# Side-chain substitutions in a minibinder against the regulator SarZ

The target is the HTH-type transcriptional regulator SarZ from Marvinbryantia, possibly one domain of the full protein: MYSLQETICFKLMLIRDRVHEYAKPYFREIGITYGNYVTMLFLYENPGITQARLAELNHKDRNVIVQTIDKLEEKNYVKRVRAKHDRRAYTLYLTEQGEEVIRKYWNVVTDAEKNLSADISEEELTVFRSVIEKMCEEKEL

The starting design is a helical minibinder of 64 residues: SLEELELMMEHSQTVQNLADNESEDAARAYLRAAIRQAPTPNVKAYARHMRRVYLGDDGGGDDD

Folding the sequences together gives this model.
């Protein structure tokens, strides 16, 4: 019988929760959350992204993204720059301090993943990453 | 059930938004209510799990 606990959705929630649990004490030291750090990673990979586009990529309400960016700007990790072709829009960049946080704390992300996969072979992980990529790319909601 | 999963996802999203944008105390208050009002044992267990994961175990030890 296919129970709730056997569903892919439930297991993915548990996996995400384990990453948050591992990362929490490290990011708490600098006054942010793992979720805040993930937002910064998006900006690191997409310099100049608009707040609207960031909200779309994260599947979050625009107001939630604005609040997160406000907090990161207050910490001088992120800066807003008015969009060149749409004066009502802001583009987002990491500051030098924000980029330093990305580099300094990236090992927390990689260590969390190593902790999840300690008993999993390299071959299994390769297949797993491929499957996850397909699931993320083909799931349009 | 799908209703249980949807509610767990809603709780998880709300807890993360509160912790990210407000405070751990706000997230804790939300979870206290979610645990008391949980419609099923599965939702209650997951809400308790979120409290451990996102906010620390039972509130930890004294800082004395």
């Amino acid at each position: 019988m296919y129970s709730l606990q056997e569903t892919i959705c439930f297991k993915l929630m548990l996996i995400r929760d384990r990453v948050h649990e591992y990362a929490k004490p490290y990011f708490r030291e600098i006054g942010i959350t793992y979720g805040n750090y993930v937002t910064m990673l998006f900006l690191y990979e997409n310099p100049g992204i608009t707040q609207a586009r960031l909200a779309e990529l994260n599947h979050k309400d625009r107001n939630v993204i604005v609040q997160t960016i406000d907090k990161l700007e207050e910490k001088n990790y992120v800066k807003r720059v008015r969009a060149k072709h749409d004066r009502r829009a802001y583009t987002l960049y990491l500051t030098e301090q924000g980029e330093e946080v990305i580099r300094k704390y990236w090992n927390v992300v990689t260590d969390a993943e190593k902790n999840l996969s300690a008993d999993i072979s390299e071959e299994e992980l390769t297949v797993f990453r491929s499957v996850i990529e397909k699931m993320c790319e083909e799931k349009e909601l | 059930s799908l209703e249980e999963l949807e509610l767990m996802m809603e709780h998880s999203q709300t807890v993360q938004n509160l912790a990210d944008n407000e405070s751990e105390d706000a997230a804790r208050a939300y979870l206290r209510a979610a645990i008391r009002q949980a419609p099923t044992p599965n939702v209650k267990a997951y809400a308790r799990h979120m409290r451990r994961v996102y906010l620390g175990d039972d509130g930890g030890g004294d800082d004395d």

The site is mostly helical. Helix 1 of the binder runs from a hydrophobic patch (target L4, F10 and M13) past target R16 to a more polar region around target T33, V64, Q67 and T68. Helix 2 meets target K24 and R28, and helix 3 lies over target D17, H20 and E21. All structures and outcomes here come from computation, not experiment.

Each round alters the working design, the best so far, and is compared with it. Residues belong to the binder unless assigned to the target.

Round 1. Carrying G56→A, the modelled complex appears about as stable as that of the starting design. This loop residue trades a glancing contact with target K24 for one with target R28. R52 and V53 gain backbone hydrogen bonds to target K24, while E24 loses its salt bridge to it. These changes may offset one another, and glycine stays.

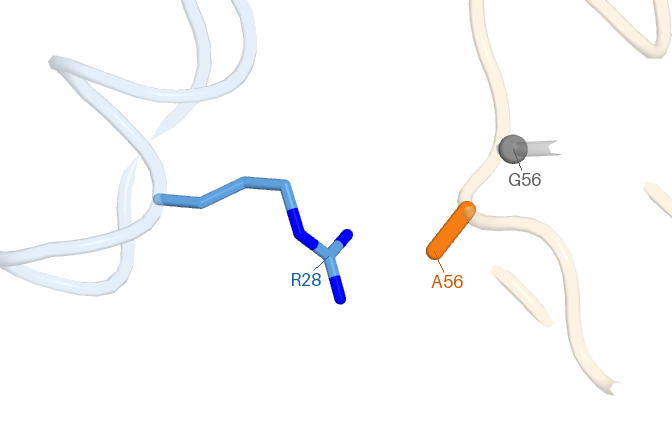
G56→A beside target R28, with the old binder laid onto the new pose; in the close-ups the old side chain is gray, the new one orange and target residues blue. The close-ups each come from a single predicted structure, whose polar contacts are dashed; the description keeps to bonds found in a majority of the models.

Round 2. For H49→Y, the computation gives weaker binding. In helix 3, H49 packs against target D17 and hydrogen-bonds to it. The tyrosine variant yields no reliable pose, so its contacts cannot be read; its distant hydroxyl may be poorly placed to stand in for a ring nitrogen. Histidine is retained.

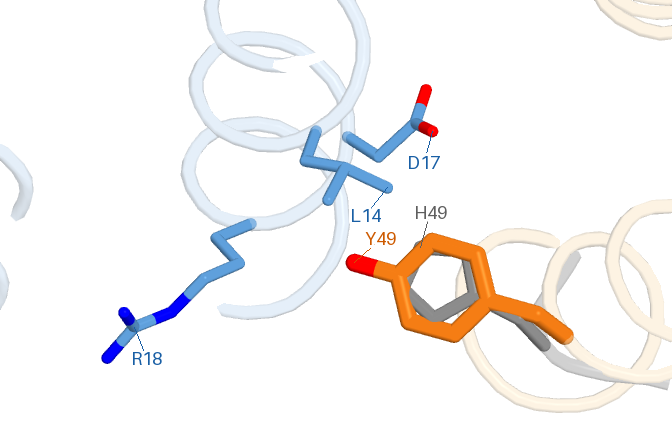
H49→Y with target L14, D17 and R18.

Round 3. If Q16→D + N21→L is engineered into the binder, the target is predicted to find it a looser partner. Both positions lie in helix 1, where Q16 grazes target R16 and H20, and N21 lies against target Q67 and T68, hydrogen-bonding to the latter. Leucine cannot make that side-chain bond, and aspartate is a poor helix former. The variant's placement is uncertain and neither substitution can be singled out, so both are dropped.

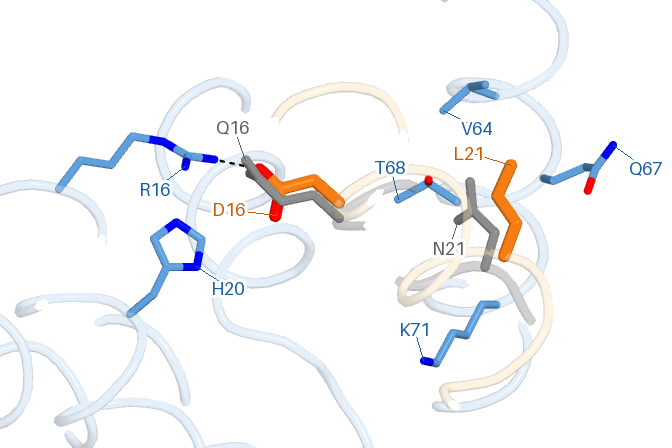
Q16→D + N21→L with target R16, H20, V64, Q67, T68 and K71.

Round 4. With M8→A, the binder is expected to bind more tightly. The helix 1 methionine rests on target F10, whereas alanine only brushes target F10 and M13. Y46 in helix 3, however, now packs against target F10 and L14, which suggests that the smaller residue lets the aromatic ring settle into the hydrophobic patch. A8 enters the working design.

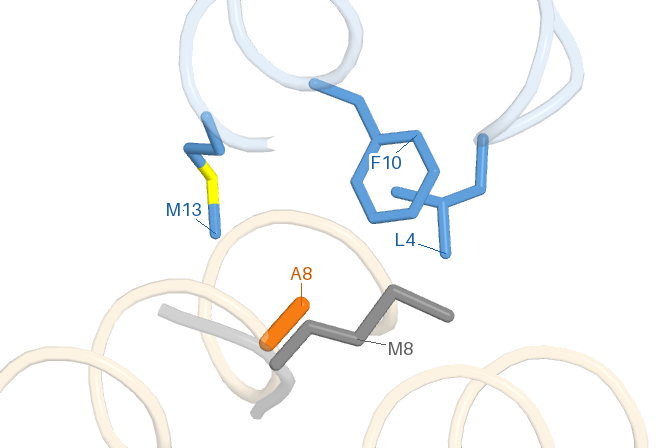
M8→A with target L4, F10 and M13.

Round 5. In the presence of E24→L + Y46→L, predicted binding is greatly diminished. E24, in helix 2, forms salt bridges with target K24 and R28, while Y46 covers target F10, M13 and L14 and hydrogen-bonds to target D17. Leucine offers neither the charge nor the hydroxyl, and no dependable pose emerges. Either loss could be responsible, and the pair is discarded.

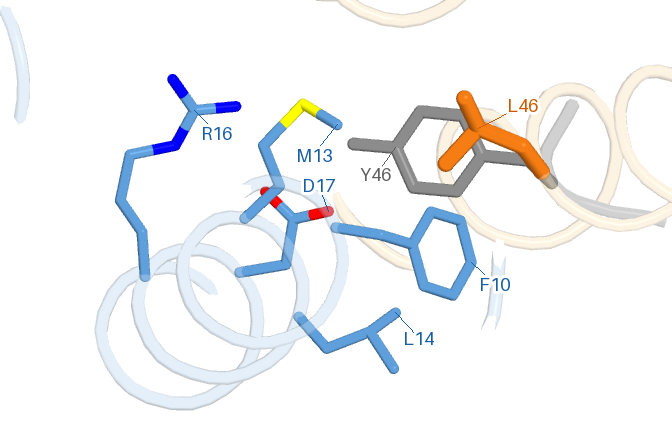
Y46→L with target F10, M13, L14, R16 and D17.

Round 6. Carrying N21→I, the complex is predicted to be about as stable as before. Asparagine hydrogen-bonds to target T68 and to the backbone of target V64 and T68. Isoleucine instead packs on target V64 and Q67, and D20 gains a salt bridge to target K60. These contacts seem to compensate, so the asparagine's hydrogen bonds are probably replaceable. With no clear gain, N21 remains.

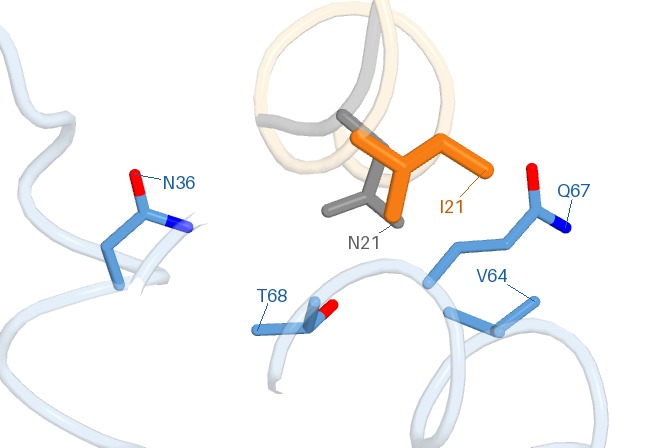
N21→I with target N36, V64, Q67 and T68.

Round 7. Much weaker binding is computed for D20→P + L55→F. D20, in helix 1, hydrogen-bonds to target T33, sits against target G35 and makes backbone hydrogen bonds to target N36 and K71. L55, in helix 3, only skims target K24. Proline removes the carboxylate and may distort the helix, but the variant cannot be placed with confidence, and phenylalanine may also contribute. Neither is kept.

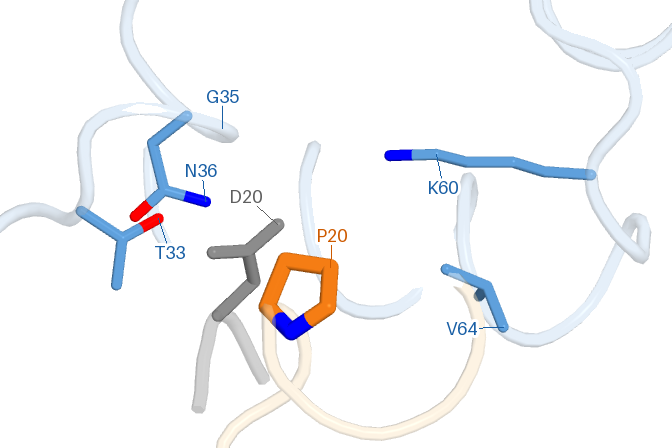
D20→P with target T33, G35, N36, K60 and V64.

Round 8. If K44→R is introduced, the target is expected to find the binder an essentially unchanged partner. Neither side chain makes lasting contact with the target from this helix 3 position, and the positive charge is conserved. Lysine stays.

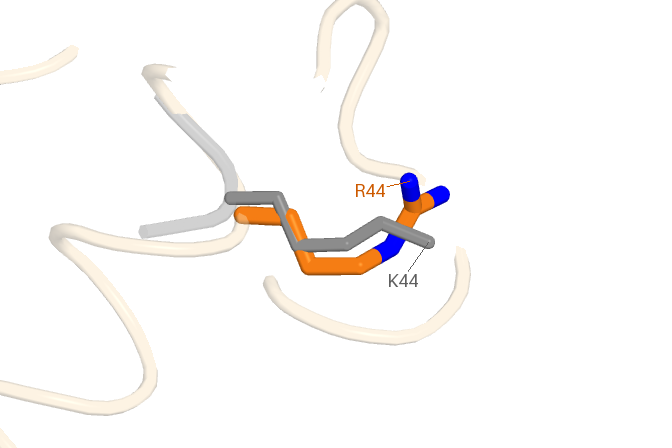
K44→R, with no target residue close enough to be drawn.

Round 9. With A8→S + S12→N, the binder is expected to bind less tightly. Serine at position 8 lightly touches target L4 and M13, placing a hydroxyl beside the hydrophobic patch. One turn along helix 1, N12 gives up the serine's hydrogen bond to target R16, bonding to target D17 and packing on target M13 instead. The added polarity or the changed partner could explain the loss, and both substitutions are set aside.

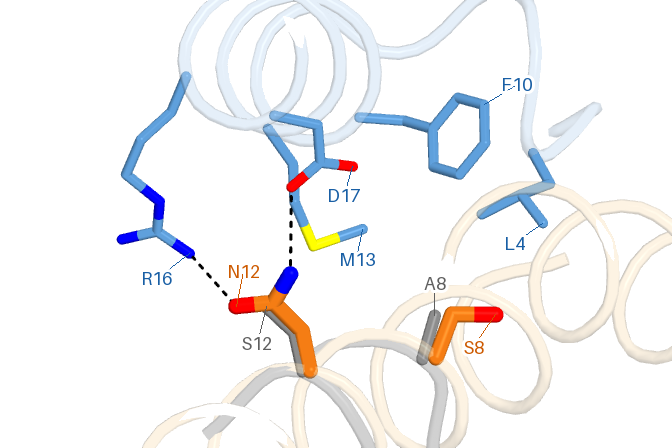
A8→S + S12→N with target L4, F10, M13, R16 and D17.

Round 10. In the presence of H49→W + M50→L, modelled binding appears enhanced. Tryptophan preserves the histidine's hydrogen bond to target D17 and its packing on target L14 and D17, and extends to target R18. Like histidine, and unlike tyrosine, it has a ring NH to donate. Next door, L50 just reaches target D17, where methionine had no steady contact. The gain belongs to the pair, and both are carried forward.

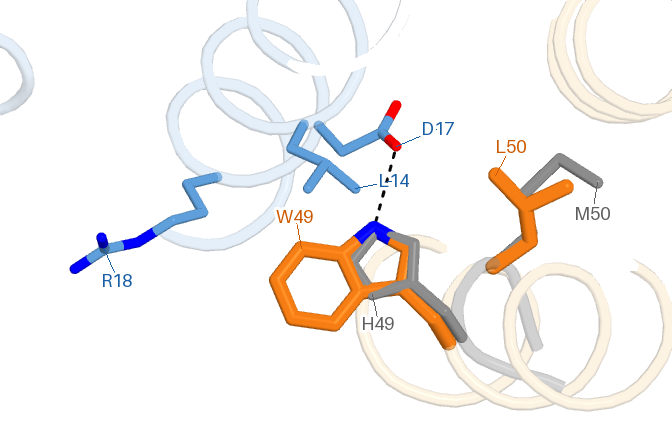
H49→W + M50→L with target L14, D17 and R18.

Round 11. Carrying E24→Q, the modelled complex appears less stable than that of the working design. Glutamine is similar in size but neutral: both salt bridges, to target K24 and R28, disappear, leaving a faint contact with the lysine. New backbone hydrogen bonds from Y54 and L55 to target K24 do not make up the difference. The charge appears to matter, and E24 is retained.

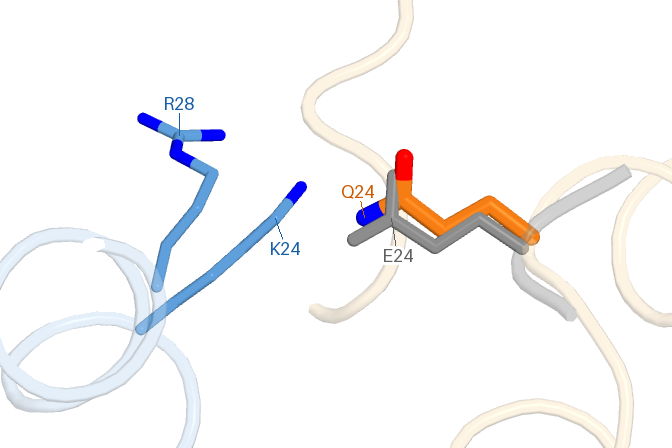
E24→Q with target K24 and R28.

Round 12. For L50→V, computed binding is much weaker. Only a marginal contact with target D17 is lost, too little to explain so large an effect. Valine is shorter than leucine or methionine and less suited to a helix, so it may unsettle helix 3 or its packing within the binder. Leucine stays.

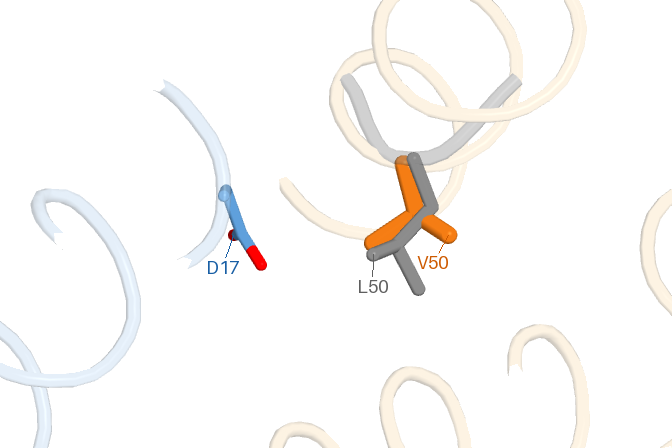
L50→V with target D17.

Round 13. If D20→L is built in, the target is predicted to find the binder a far looser partner. Leucine cannot reproduce the aspartate's hydrogen bond to target T33, and no trustworthy pose is found. Since leucine suits helices, the result points to a need for a compact polar group beside target T33 and G35, which proline also lacks. D20 is kept.

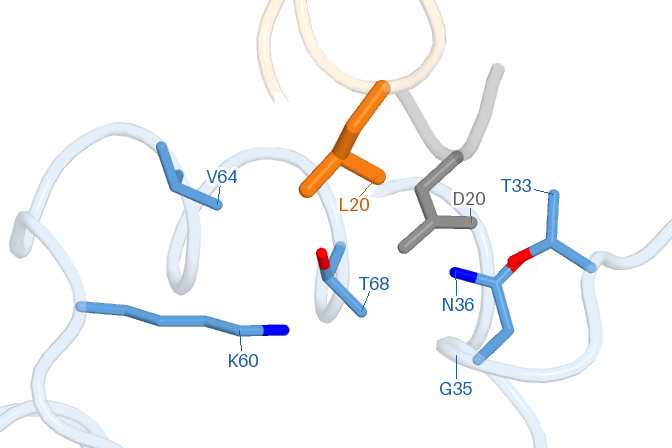
D20→L with target T33, G35, N36, K60, V64 and T68.

Round 14. With A29→R, the binder is expected to bind about as tightly as before. This helix 2 position has no persistent target contact with either residue, which probably explains why added bulk and charge matter so little. Alanine remains.

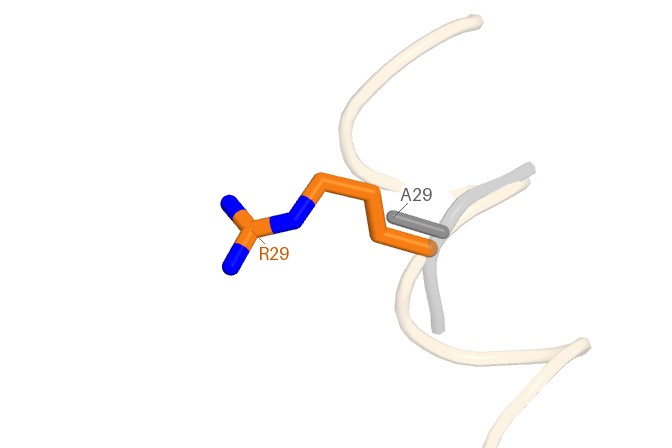
A29→R, with no target residue close enough to be drawn.

Round 15. In the presence of W49→N, predicted binding is diminished. Asparagine still hydrogen-bonds to target D17 but loses the packing against target L14, D17 and R18. The hydrogen bond alone thus seems insufficient, and the broad indole surface appears to contribute in its own right. W49 is retained.

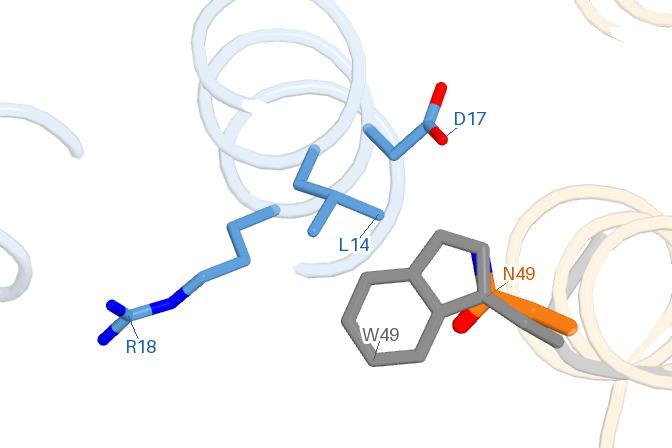
W49→N with target L14, D17 and R18.

Round 16. Carrying L55→Y, the complex is predicted to be less stable. Both residues make only slight contact with target K24, and the changes lie elsewhere. Y54 loses its hydrogen bond and packing with target D17, and E24 its salt bridge to target K24. A salt bridge from D20 to target K60 and a backbone hydrogen bond from Y54 to target K24 appear, but seemingly do not compensate. The larger ring may displace its neighbours, and it is not adopted.

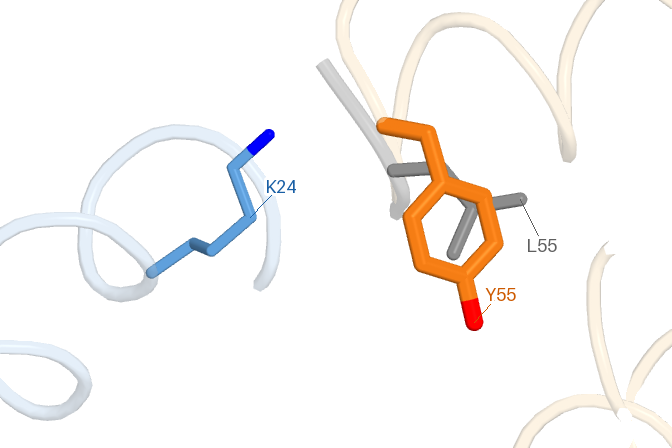
L55→Y with target K24.

Round 17. Much weaker binding is computed for W49→E + V53→H. W49 and V53, one turn apart in helix 3, pack against target D17, and V53 also against target E21. Glutamate would replace the indole with a negative charge beside an aspartate, while histidine adds polar bulk. Repulsion is plausible, but the pose is unresolved and the two effects cannot be separated. The working design is unchanged.

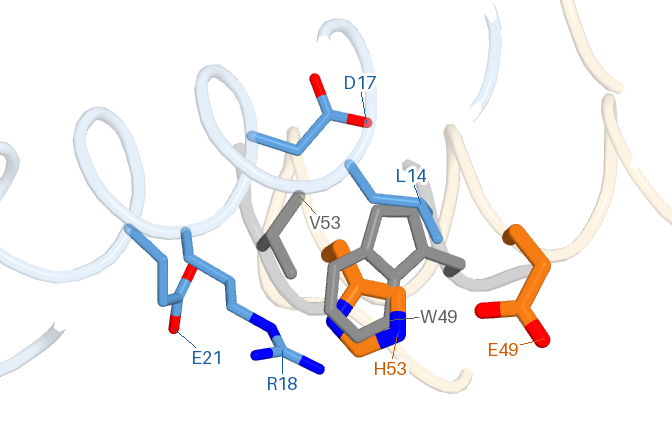
W49→E + V53→H with target L14, D17, R18 and E21.

Round 18. If A19→L is introduced, the target is predicted to find the binder a tighter partner. Like alanine, leucine at this helix 1 position only grazes target T33 and K71, and the one new contact is a distant backbone hydrogen bond from Y54 to target K24. The contacts do not readily explain the gain, though leucine may steady the helix next to D20. The substitution is kept.

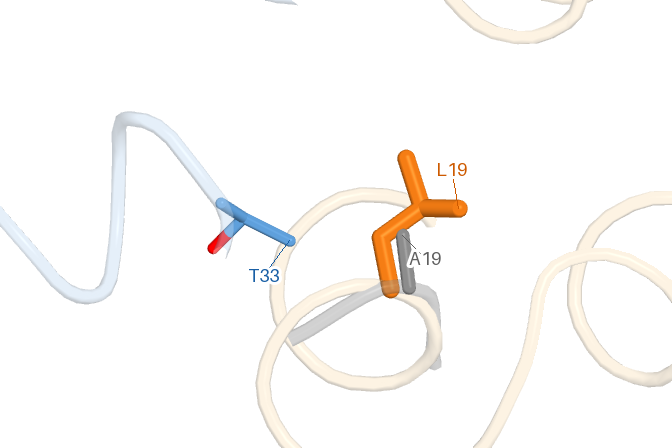
A19→L with target T33.

The best design overall carries M8→A + A19→L + H49→W + M50→L. It has a confidently modelled interface and is predicted to bind much more tightly than the starting design: SLEELELAMEHSQTVQNLLDNESEDAARAYLRAAIRQAPTPNVKAYARWLRRVYLGDDGGGDDD

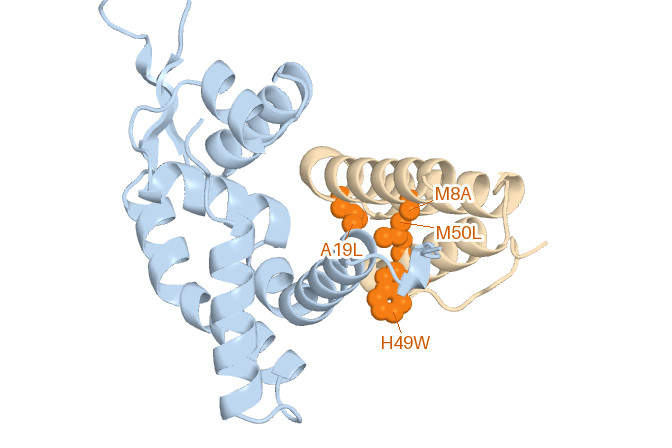
The whole final complex, with the target in pale blue, the binder in pale orange and the side chains that differ from the start as orange spheres.

Against this target, the predictions favor a binder that surrounds target D17 with aromatic hydrogen-bond donors: Y46, W49 and Y54, with V53 packed alongside. Position 49 does best with tryptophan, which combines a ring NH with broad packing on target L14 and R18. The hydrophobic patch around target F10 and M13 is covered by L5, M9 and Y46, and a small alanine at position 8 appears to give the tyrosine room. Two acidic residues anchor the polar regions, D20 at target T33 and E24 at target K24 and R28. Leucine is favored at positions 19 and 50 despite little direct contact, while position 21 accepts asparagine or isoleucine, and positions 29 and 44 tolerate arginine.

The predictions disfavor a hydrophobic residue at position 20, loss of charge at 24, tyrosine or asparagine at 49, valine at 50 and tyrosine at 55. An acid at position 49, facing target D17, is also suspect, although it is tested only as part of a pair.